# Mutating a minibinder against a 4Fe-4S ferredoxin-type domain-containing protein

Target sequence: MKVLELSGGFEVKVLWDRCKGCGYCIDICPRDVLDFSDALNRRGYHPPFAKHPQRCVGCRLCEVICPDFAIYIEERPGTENP

Starting minibinder: GPFSYKDFDSPLEQLSYVIMLYLRGKDADKDEIREVLRENVEAGYEEDLRRLARKMAKIDPELARLIREVLAQ

This is the structural model for those sequences.
Amino acid sequence: MKVLELSGGFEVKVLWDRCKGCGYCIDICPRDVLDFSDALNRRGYHPPFAKHPQRCVGCRLCEVICPDFAIYIEERPGTENP
Amino acid sequence: GPFSYKDFDSPLEQLSYVIMLYLRGKDADKDEIREVLRENVEAGYEEDLRRLARKMAKIDPELARLIREVLAQ
Repeated sequence: MKVLELSGGFEVKVLWDRCKGCGYCIDICPRDVLDFSDALNRRGYHPPFAKHPQRCVGCRLCEVICPDFAIYIEERPGTENP
Repeated sequence: GPFSYKDFDSPLEQLSYVIMLYLRGKDADKDEIREVLRENVEAGYEEDLRRLARKMAKIDPELARLIREVLAQ
């Protein structure tokens, strides 16, 4: 795909201020997609971001493990062929 | 140790931790997960657990069934 979108299939979405910075999503990700942000949210934690978004395969492990329901995966509307 | 227990702000966070260990293929104990699930029910997190079971069904159906089993007691 166009490098601009970085990923043809999936986007990591973070509800910034719901996160408590536990790091479980980073630890569980089998593709090394996530890392802690440098910025603090309103609660004083560093939420995750997709450091390597192109590695995401949409397994949703990060989504199901988050105790704050602060991270989820959206499938991008792509140019997939049937 | 006592420091690890002080790091959990809620039974739901504790549950996420033990589920994470299970999903990473560590020597996780389903009986331990069941116990923590029960603590979450008693703490009033049933709705969060129903949501978790729904999402888990596509990832680990056996674990999703375990969650539903505890909710049904």

Every structure and binding effect described here was predicted by computation rather than measured.

## 1. I19M, D48V, I59A

With I19M, D48V and I59A, the design ranked worse than the start. Ile19 in helix 1 had rested against target Ile65, while in helix 3 Asp48 met target Phe69 and Ile59 covered target Arg60 and Val64. The binder shifted pose: Met19 grazed target Val64, Val48 brushed target Ile28, Pro30 and Leu61, and Ala59 made no lasting contact. Losing that packing probably explains the decline.

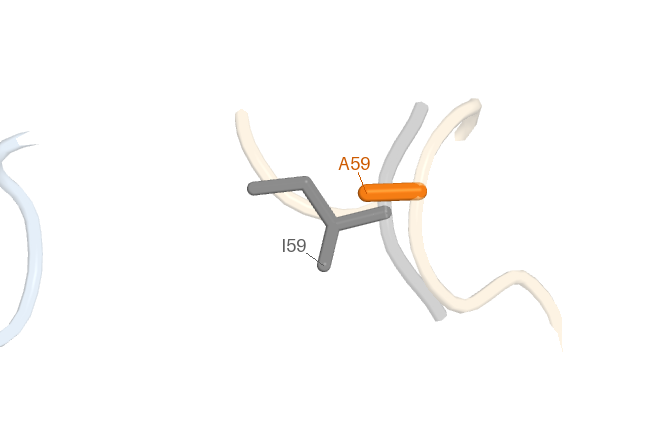
I59A, with the old binder overlaid on the new pose (old side chain gray, new orange; target residues, blue elsewhere, are too distant to appear). Throughout, dashed lines are the polar contacts of just the one model drawn; only those that persist from model to model count as bonds in the text.

## 2. D9E, K55R, I59W

D9E, K55R and I59W made the modelled interaction far weaker, leaving no reliable placement. Loop residue Asp9 had only skimmed target Lys20 and Tyr45, but Lys55 in helix 3 formed a salt bridge with target Glu63. Arginine retains that charge, so tryptophan's bulk beside target Val64 is a plausible, though unisolated, cause.

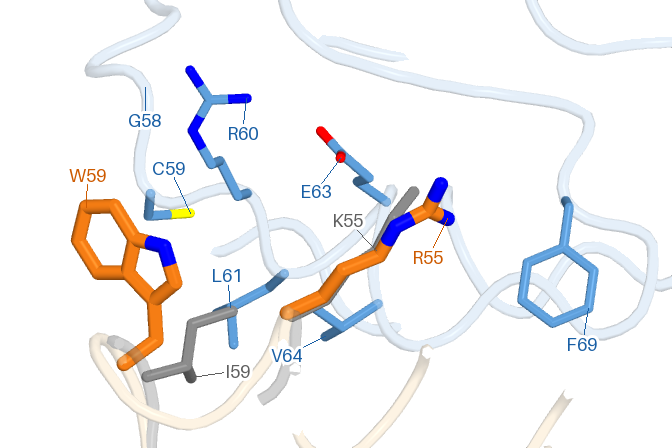
I59W and K55R overlaid on the earlier pose, near target Arg60, Glu63 and Val64.

## 3. E13Q, S16P, M20F

The helix 1 mutations E13Q, S16P and M20F ranked far worse, with no dependable pose. All three original residues touched target Tyr24. Glu13 also met target Pro67, Met20 reached target Ile28 and Ile65, and Ser16 hydrogen-bonded to the Ile65 backbone. Proline lacks serine's hydroxyl and tends to disrupt helices, making it a likely culprit.

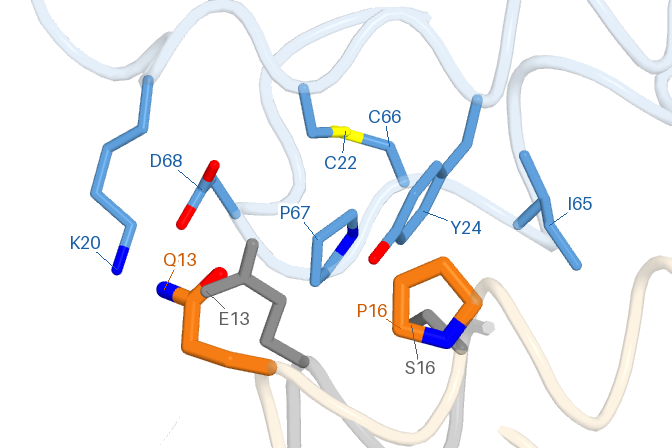
S16P and E13Q overlaid on the earlier pose, near target Tyr24, Ile65 and Pro67.

## 4. L12A, R24Y, R51K

Combining L12A, R24Y and R51K greatly weakened the modelled interaction, and the docking became uncertain. Leu12 in helix 1 and Arg51 in helix 3 had both leaned on target Phe69. Arg24 in helix 1 had hydrogen-bonded to the backbone of target Asp27 and lain against Ile28. Shorter side chains may have uncovered Phe69, while tyrosine could hardly reproduce arginine's polar reach.

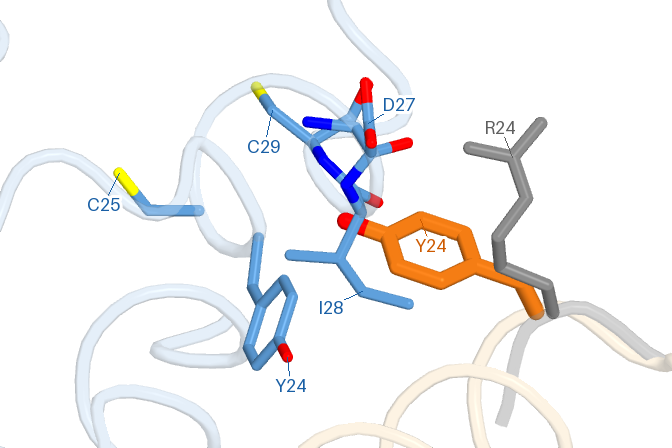
R24Y overlaid on the earlier pose, near target Asp27 and Ile28.

## 5. R24F, K55N

R24F with K55N ranked far worse and gave no trustworthy complex. Phenylalanine has no side-chain donor for the backbone of target Asp27, and asparagine has no charge to pair with target Glu63. Removing a polar anchor from both contacting helices was probably too costly.

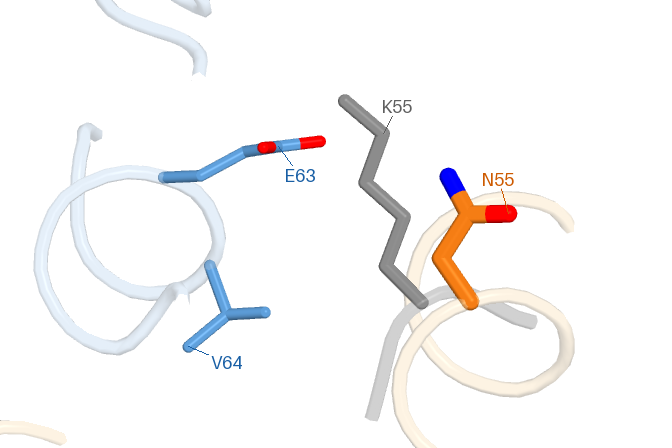
K55N overlaid on the earlier pose, near target Glu63 and Val64.

## 6. S16I, Y17M, R51Y

After S16I, Y17M and R51Y, the modelled interaction was much weaker and the pose unresolved. Ser16 had sat among target Tyr24, Ile65 and Pro67, where isoleucine would add bulk and forfeit the hydrogen bond. Methionine also removed the Tyr17 ring that lay against target Tyr24, and tyrosine changed the contact with target Phe69. Any of these could have contributed.

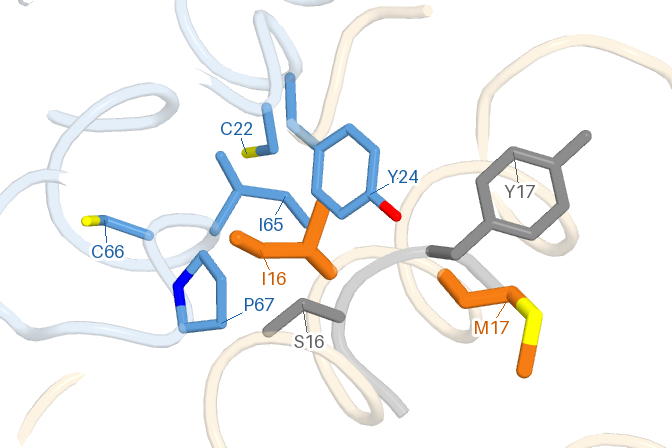
S16I and Y17M overlaid on the earlier pose, near target Tyr24, Ile65 and Pro67.

## 7. M20L, D31R, K58R

The design carrying M20L, D31R and K58R ranked better and became the incumbent. Leu20 kept methionine's contacts with target Tyr24, Ile28 and Ile65 and added Asp27, with which binder Arg24 now formed a salt bridge. Positions 31 in helix 2 and 58 in helix 3 had no persistent target contact before or after. Leucine may fit this hydrophobic patch better, though it was never tested alone.

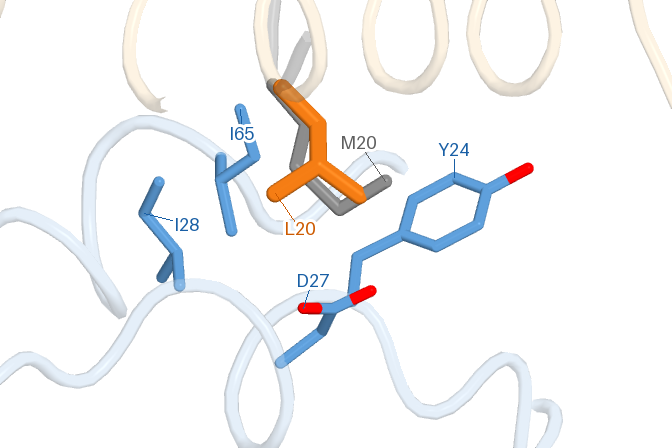
M20L beside target Tyr24, Asp27, Ile28 and Ile65.

## 8. F8W, R51Y, I59L

Adding F8W, R51Y and I59L left the modelled interaction far weaker than the incumbent's, without a credible pose. Loop residue Phe8 had only brushed target Tyr24, and Arg51 had met target Phe69. Leucine matches isoleucine in size but branches farther out, which might fit less well against target Arg60 and Val64. These contacts do not single out a cause.

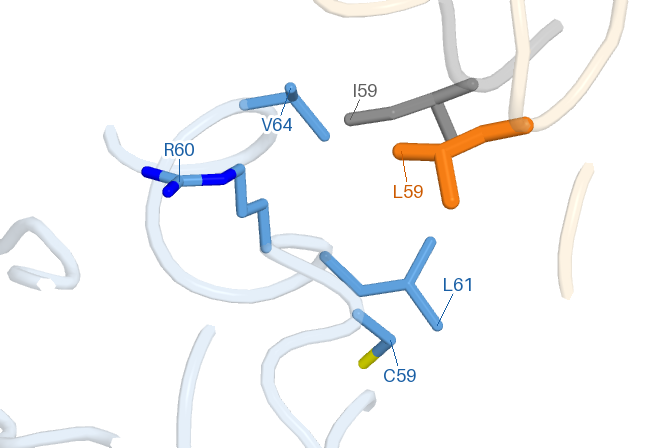
I59L beside target Arg60, Leu61 and Val64.

## 9. D9E, E13R

D9E and E13R ranked far worse, although the complex remained interpretable. In the incumbent, Asp9 formed a salt bridge with target Lys20, which the longer Glu9 only grazed. Arg13 kept the contact with target Tyr24 but lost Pro67. Geometry seems to matter alongside charge, since even a conservative acid swap did not preserve the ion pair here.

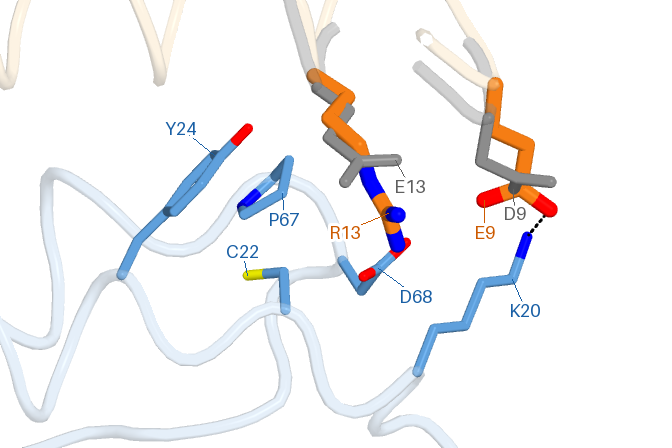
E13R and D9E near target Lys20, Tyr24 and Pro67.

## 10. L12N, K55Y

The modelled interaction weakened sharply with L12N and K55Y, and no firm pose emerged. Leu12 by now only skimmed target Pro67, but asparagine would put a polar group by that nonpolar surface. Tyrosine could not replace the salt bridge from Lys55 to target Glu63, which may have compounded the mismatch.

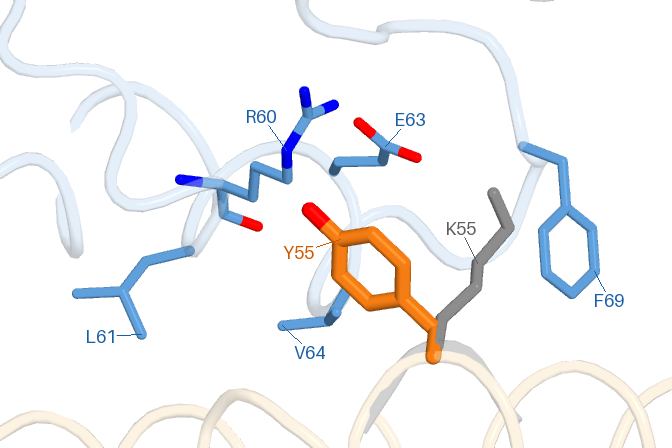
K55Y overlaid on the earlier pose, near target Glu63, Val64 and Phe69.

## 11. R24Q, D48K

R24Q plus D48K ranked far below the incumbent, with the binder's position in doubt. Arg24 had engaged target Asp27 through both a salt bridge and a backbone hydrogen bond. Glutamine can donate hydrogen bonds but is shorter and neutral. Lys48 meanwhile reversed the charge beside target Phe69, so either change could be responsible.

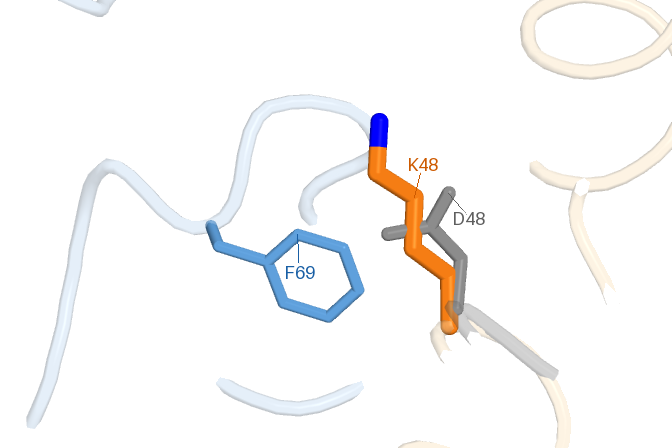
D48K overlaid on the earlier pose, beside target Phe69.

## 12. K6R, D9K, R24L

K6R, D9K and R24L produced a far weaker modelled interaction and no convincing arrangement. Loop residue Lys6 had been marginal, just reaching target Tyr24. The other mutations seem more consequential: Lys9 would repel target Lys20, and Leu24 might cover target Ile28 but could not pair with Asp27.

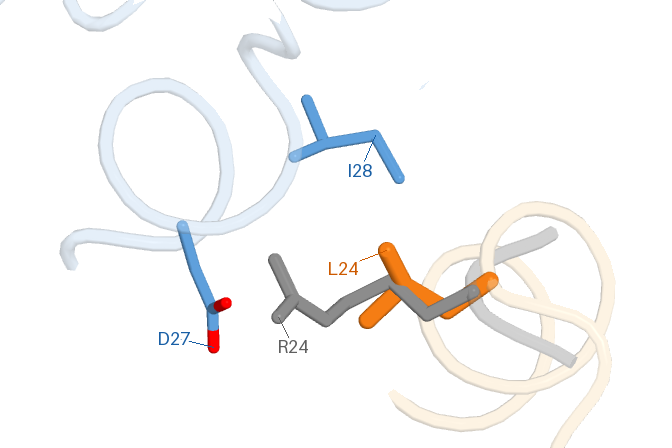
R24L overlaid on the earlier pose, near target Asp27 and Ile28.

## 13. D9I, L20W, D48M

With D9I, L20W and D48M, the design ranked far worse and could not be placed reliably. Ile9 removed the charge that paired with target Lys20, and Met48 altered the contact with target Phe69. Tryptophan may have overfilled leucine's space among target Tyr24, Ile28 and Ile65, in keeping with the earlier phenylalanine variant.

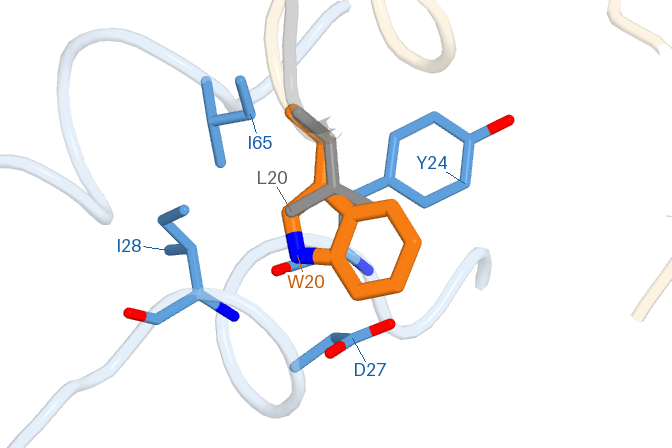
L20W overlaid on the earlier pose, among target Tyr24, Ile28 and Ile65.

## 14. D9E, Y17I, R24K

D9E, Y17I and R24K likewise left the modelled interaction far weaker and the pose uncertain. Glu9 had already been seen to reach target Lys20 poorly, and Ile17 removed an aromatic partner for target Tyr24. Lysine kept the charge facing target Asp27 but lacks arginine's broad hydrogen-bonding group. The accompanying mutations obscure whether that mattered.

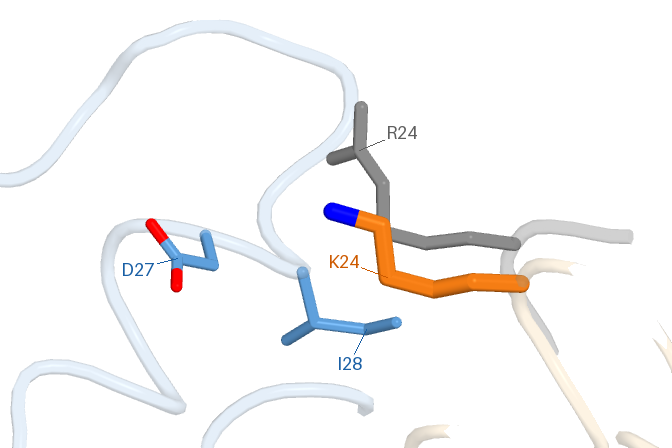
R24K beside target Asp27 and Ile28.

## 15. L12F, S16W, K55I

The combination of L12F, S16W and K55I ranked far worse, yielding no dependable complex. Phe12 enlarged a peripheral contact near target Pro67, and Ile55 removed the charge facing target Glu63. Tryptophan probably could not fit where serine approached the backbone of target Ile65.

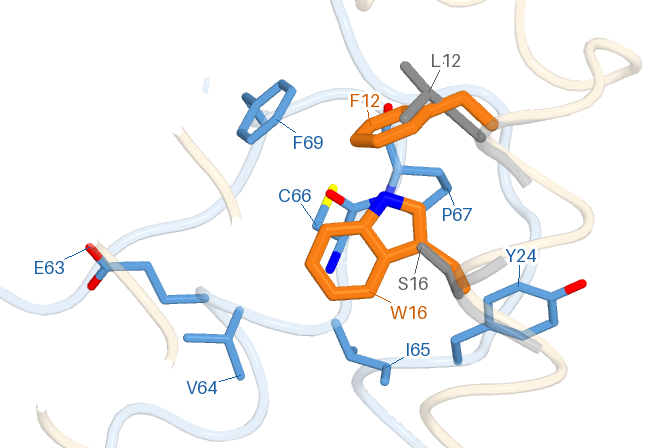
S16W and L12F overlaid on the earlier pose, near target Tyr24, Ile65, Pro67 and Phe69.

## 16. R51E, I59V

R51E and I59V made the modelled interaction far stronger, and this design became the incumbent. Glu51 still lay against target Phe69, and Val59 against target Arg60 and Val64. Binder Arg24 actually lost its backbone hydrogen bond to target Asp27, and Lys55 its salt bridge to target Glu63, so the contacts do not explain the gain. Valine may simply fit well, keeping the beta branch that alanine, leucine and tryptophan lack, but the charge reversal at 51 could matter as much.

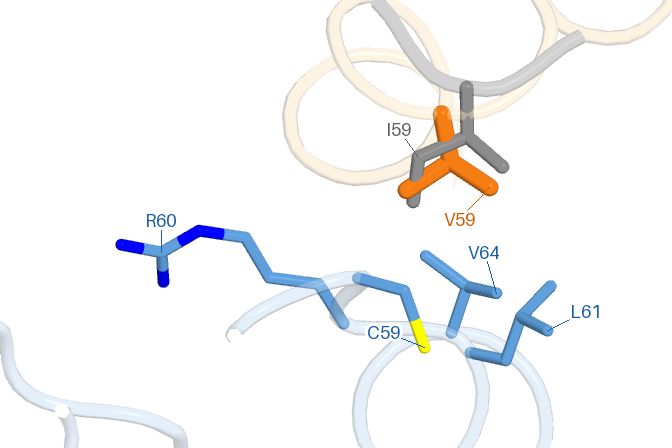
I59V beside target Arg60, Leu61 and Val64.

## 17. L12M, L23F, V36A

L12M, L23F and V36A ranked better still and were carried forward. Leu12 had only grazed target Pro67 and Phe69, whereas Met12 settled against Phe69. In helix 1, Phe23 exchanged leucine's glancing contacts with target Ile28, Leu61 and Ile65 for solid packing against Leu61. Position 36 in helix 2 stayed clear of the target. Binder Lys55 regained its salt bridge to target Glu63 and also met Phe69. Fuller hydrophobic coverage plausibly helped.

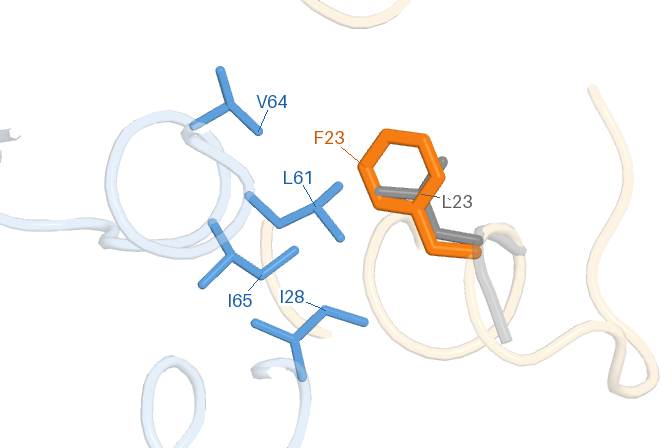
L23F beside target Ile28, Leu61, Val64 and Ile65.

## 18. E13M, I19R, D48N

With E13M, I19R and D48N, the modelled interaction became much weaker and no reliable pose remained. Glu13 had lain against target Tyr24 and Pro67, and Asp48 against target Phe69; both lost their charge. Arginine replaced Ile19 against target Ile65, and burying a charge on that hydrophobic surface seems the likeliest problem.

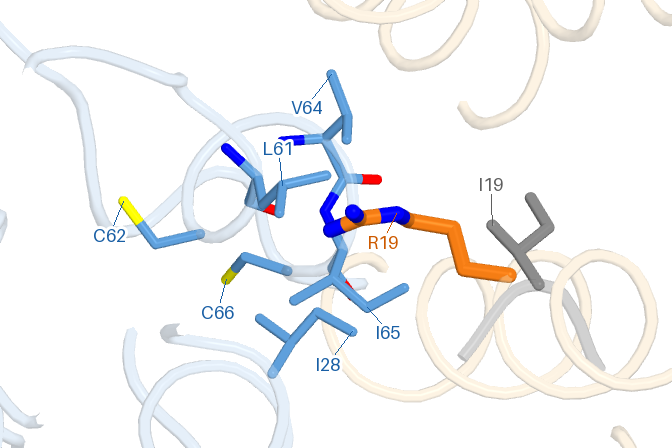
I19R overlaid on the earlier pose, near target Leu61, Val64 and Ile65.

## What this target wants from a binder

Design 17 was the best overall, ranking far better than the start with a confidently predicted interface. It carried L12M, M20L, L23F, D31R, V36A, R51E, K58R and I59V.

Final sequence: GPFSYKDFDSPMEQLSYVILLYFRGKDADKREIREALRENVEAGYEEDLRELARKMARVDPELARLIREVLAQ

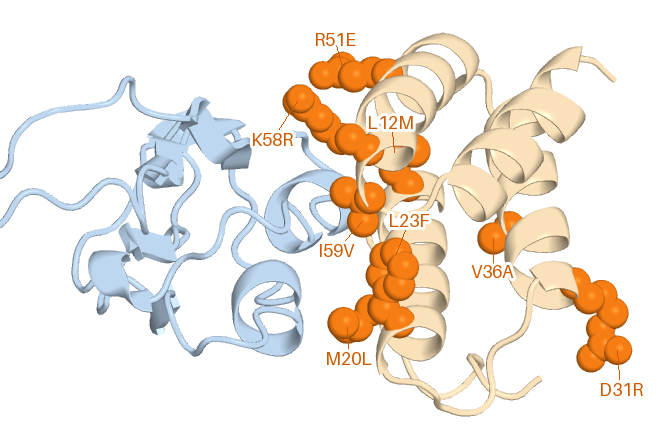
The final complex, with the target pale blue, the binder pale orange and side chains changed from the start as orange spheres.

The predictions favor two helices covering a largely hydrophobic surface, although mutations always came in groups, so individual preferences remain inferences. On helix 1, they favor a small hydrogen-bonding Ser16 at the backbone of target Ile65, with Glu13 and aromatic Tyr17 against target Tyr24. Medium aliphatic Ile19 and Leu20 cover target Ile65, with Leu20 also reaching Tyr24 and Ile28. Larger, nonpolar Phe23 suits target Leu61.

On helix 3, Leu52, Met56 and compact Val59 cover target Val64. Target Phe69 is surrounded by binder Met12, Asp48, Glu51, Leu52 and Lys55.

Among charged contacts, the predictions favor Arg24 opposite target Asp27, Lys55 opposite target Glu63, and retaining Asp9 near target Lys20, although that last salt bridge was absent from the final interface. Binder Arg58 ended up close to the like-charged target Arg60 and is not an established asset.

The changes to avoid, on these predictions, are proline or bulk at 16, aromatics at 20, a positive charge at 19, very small or very large side chains at 59, and replacing Arg24 or Lys55.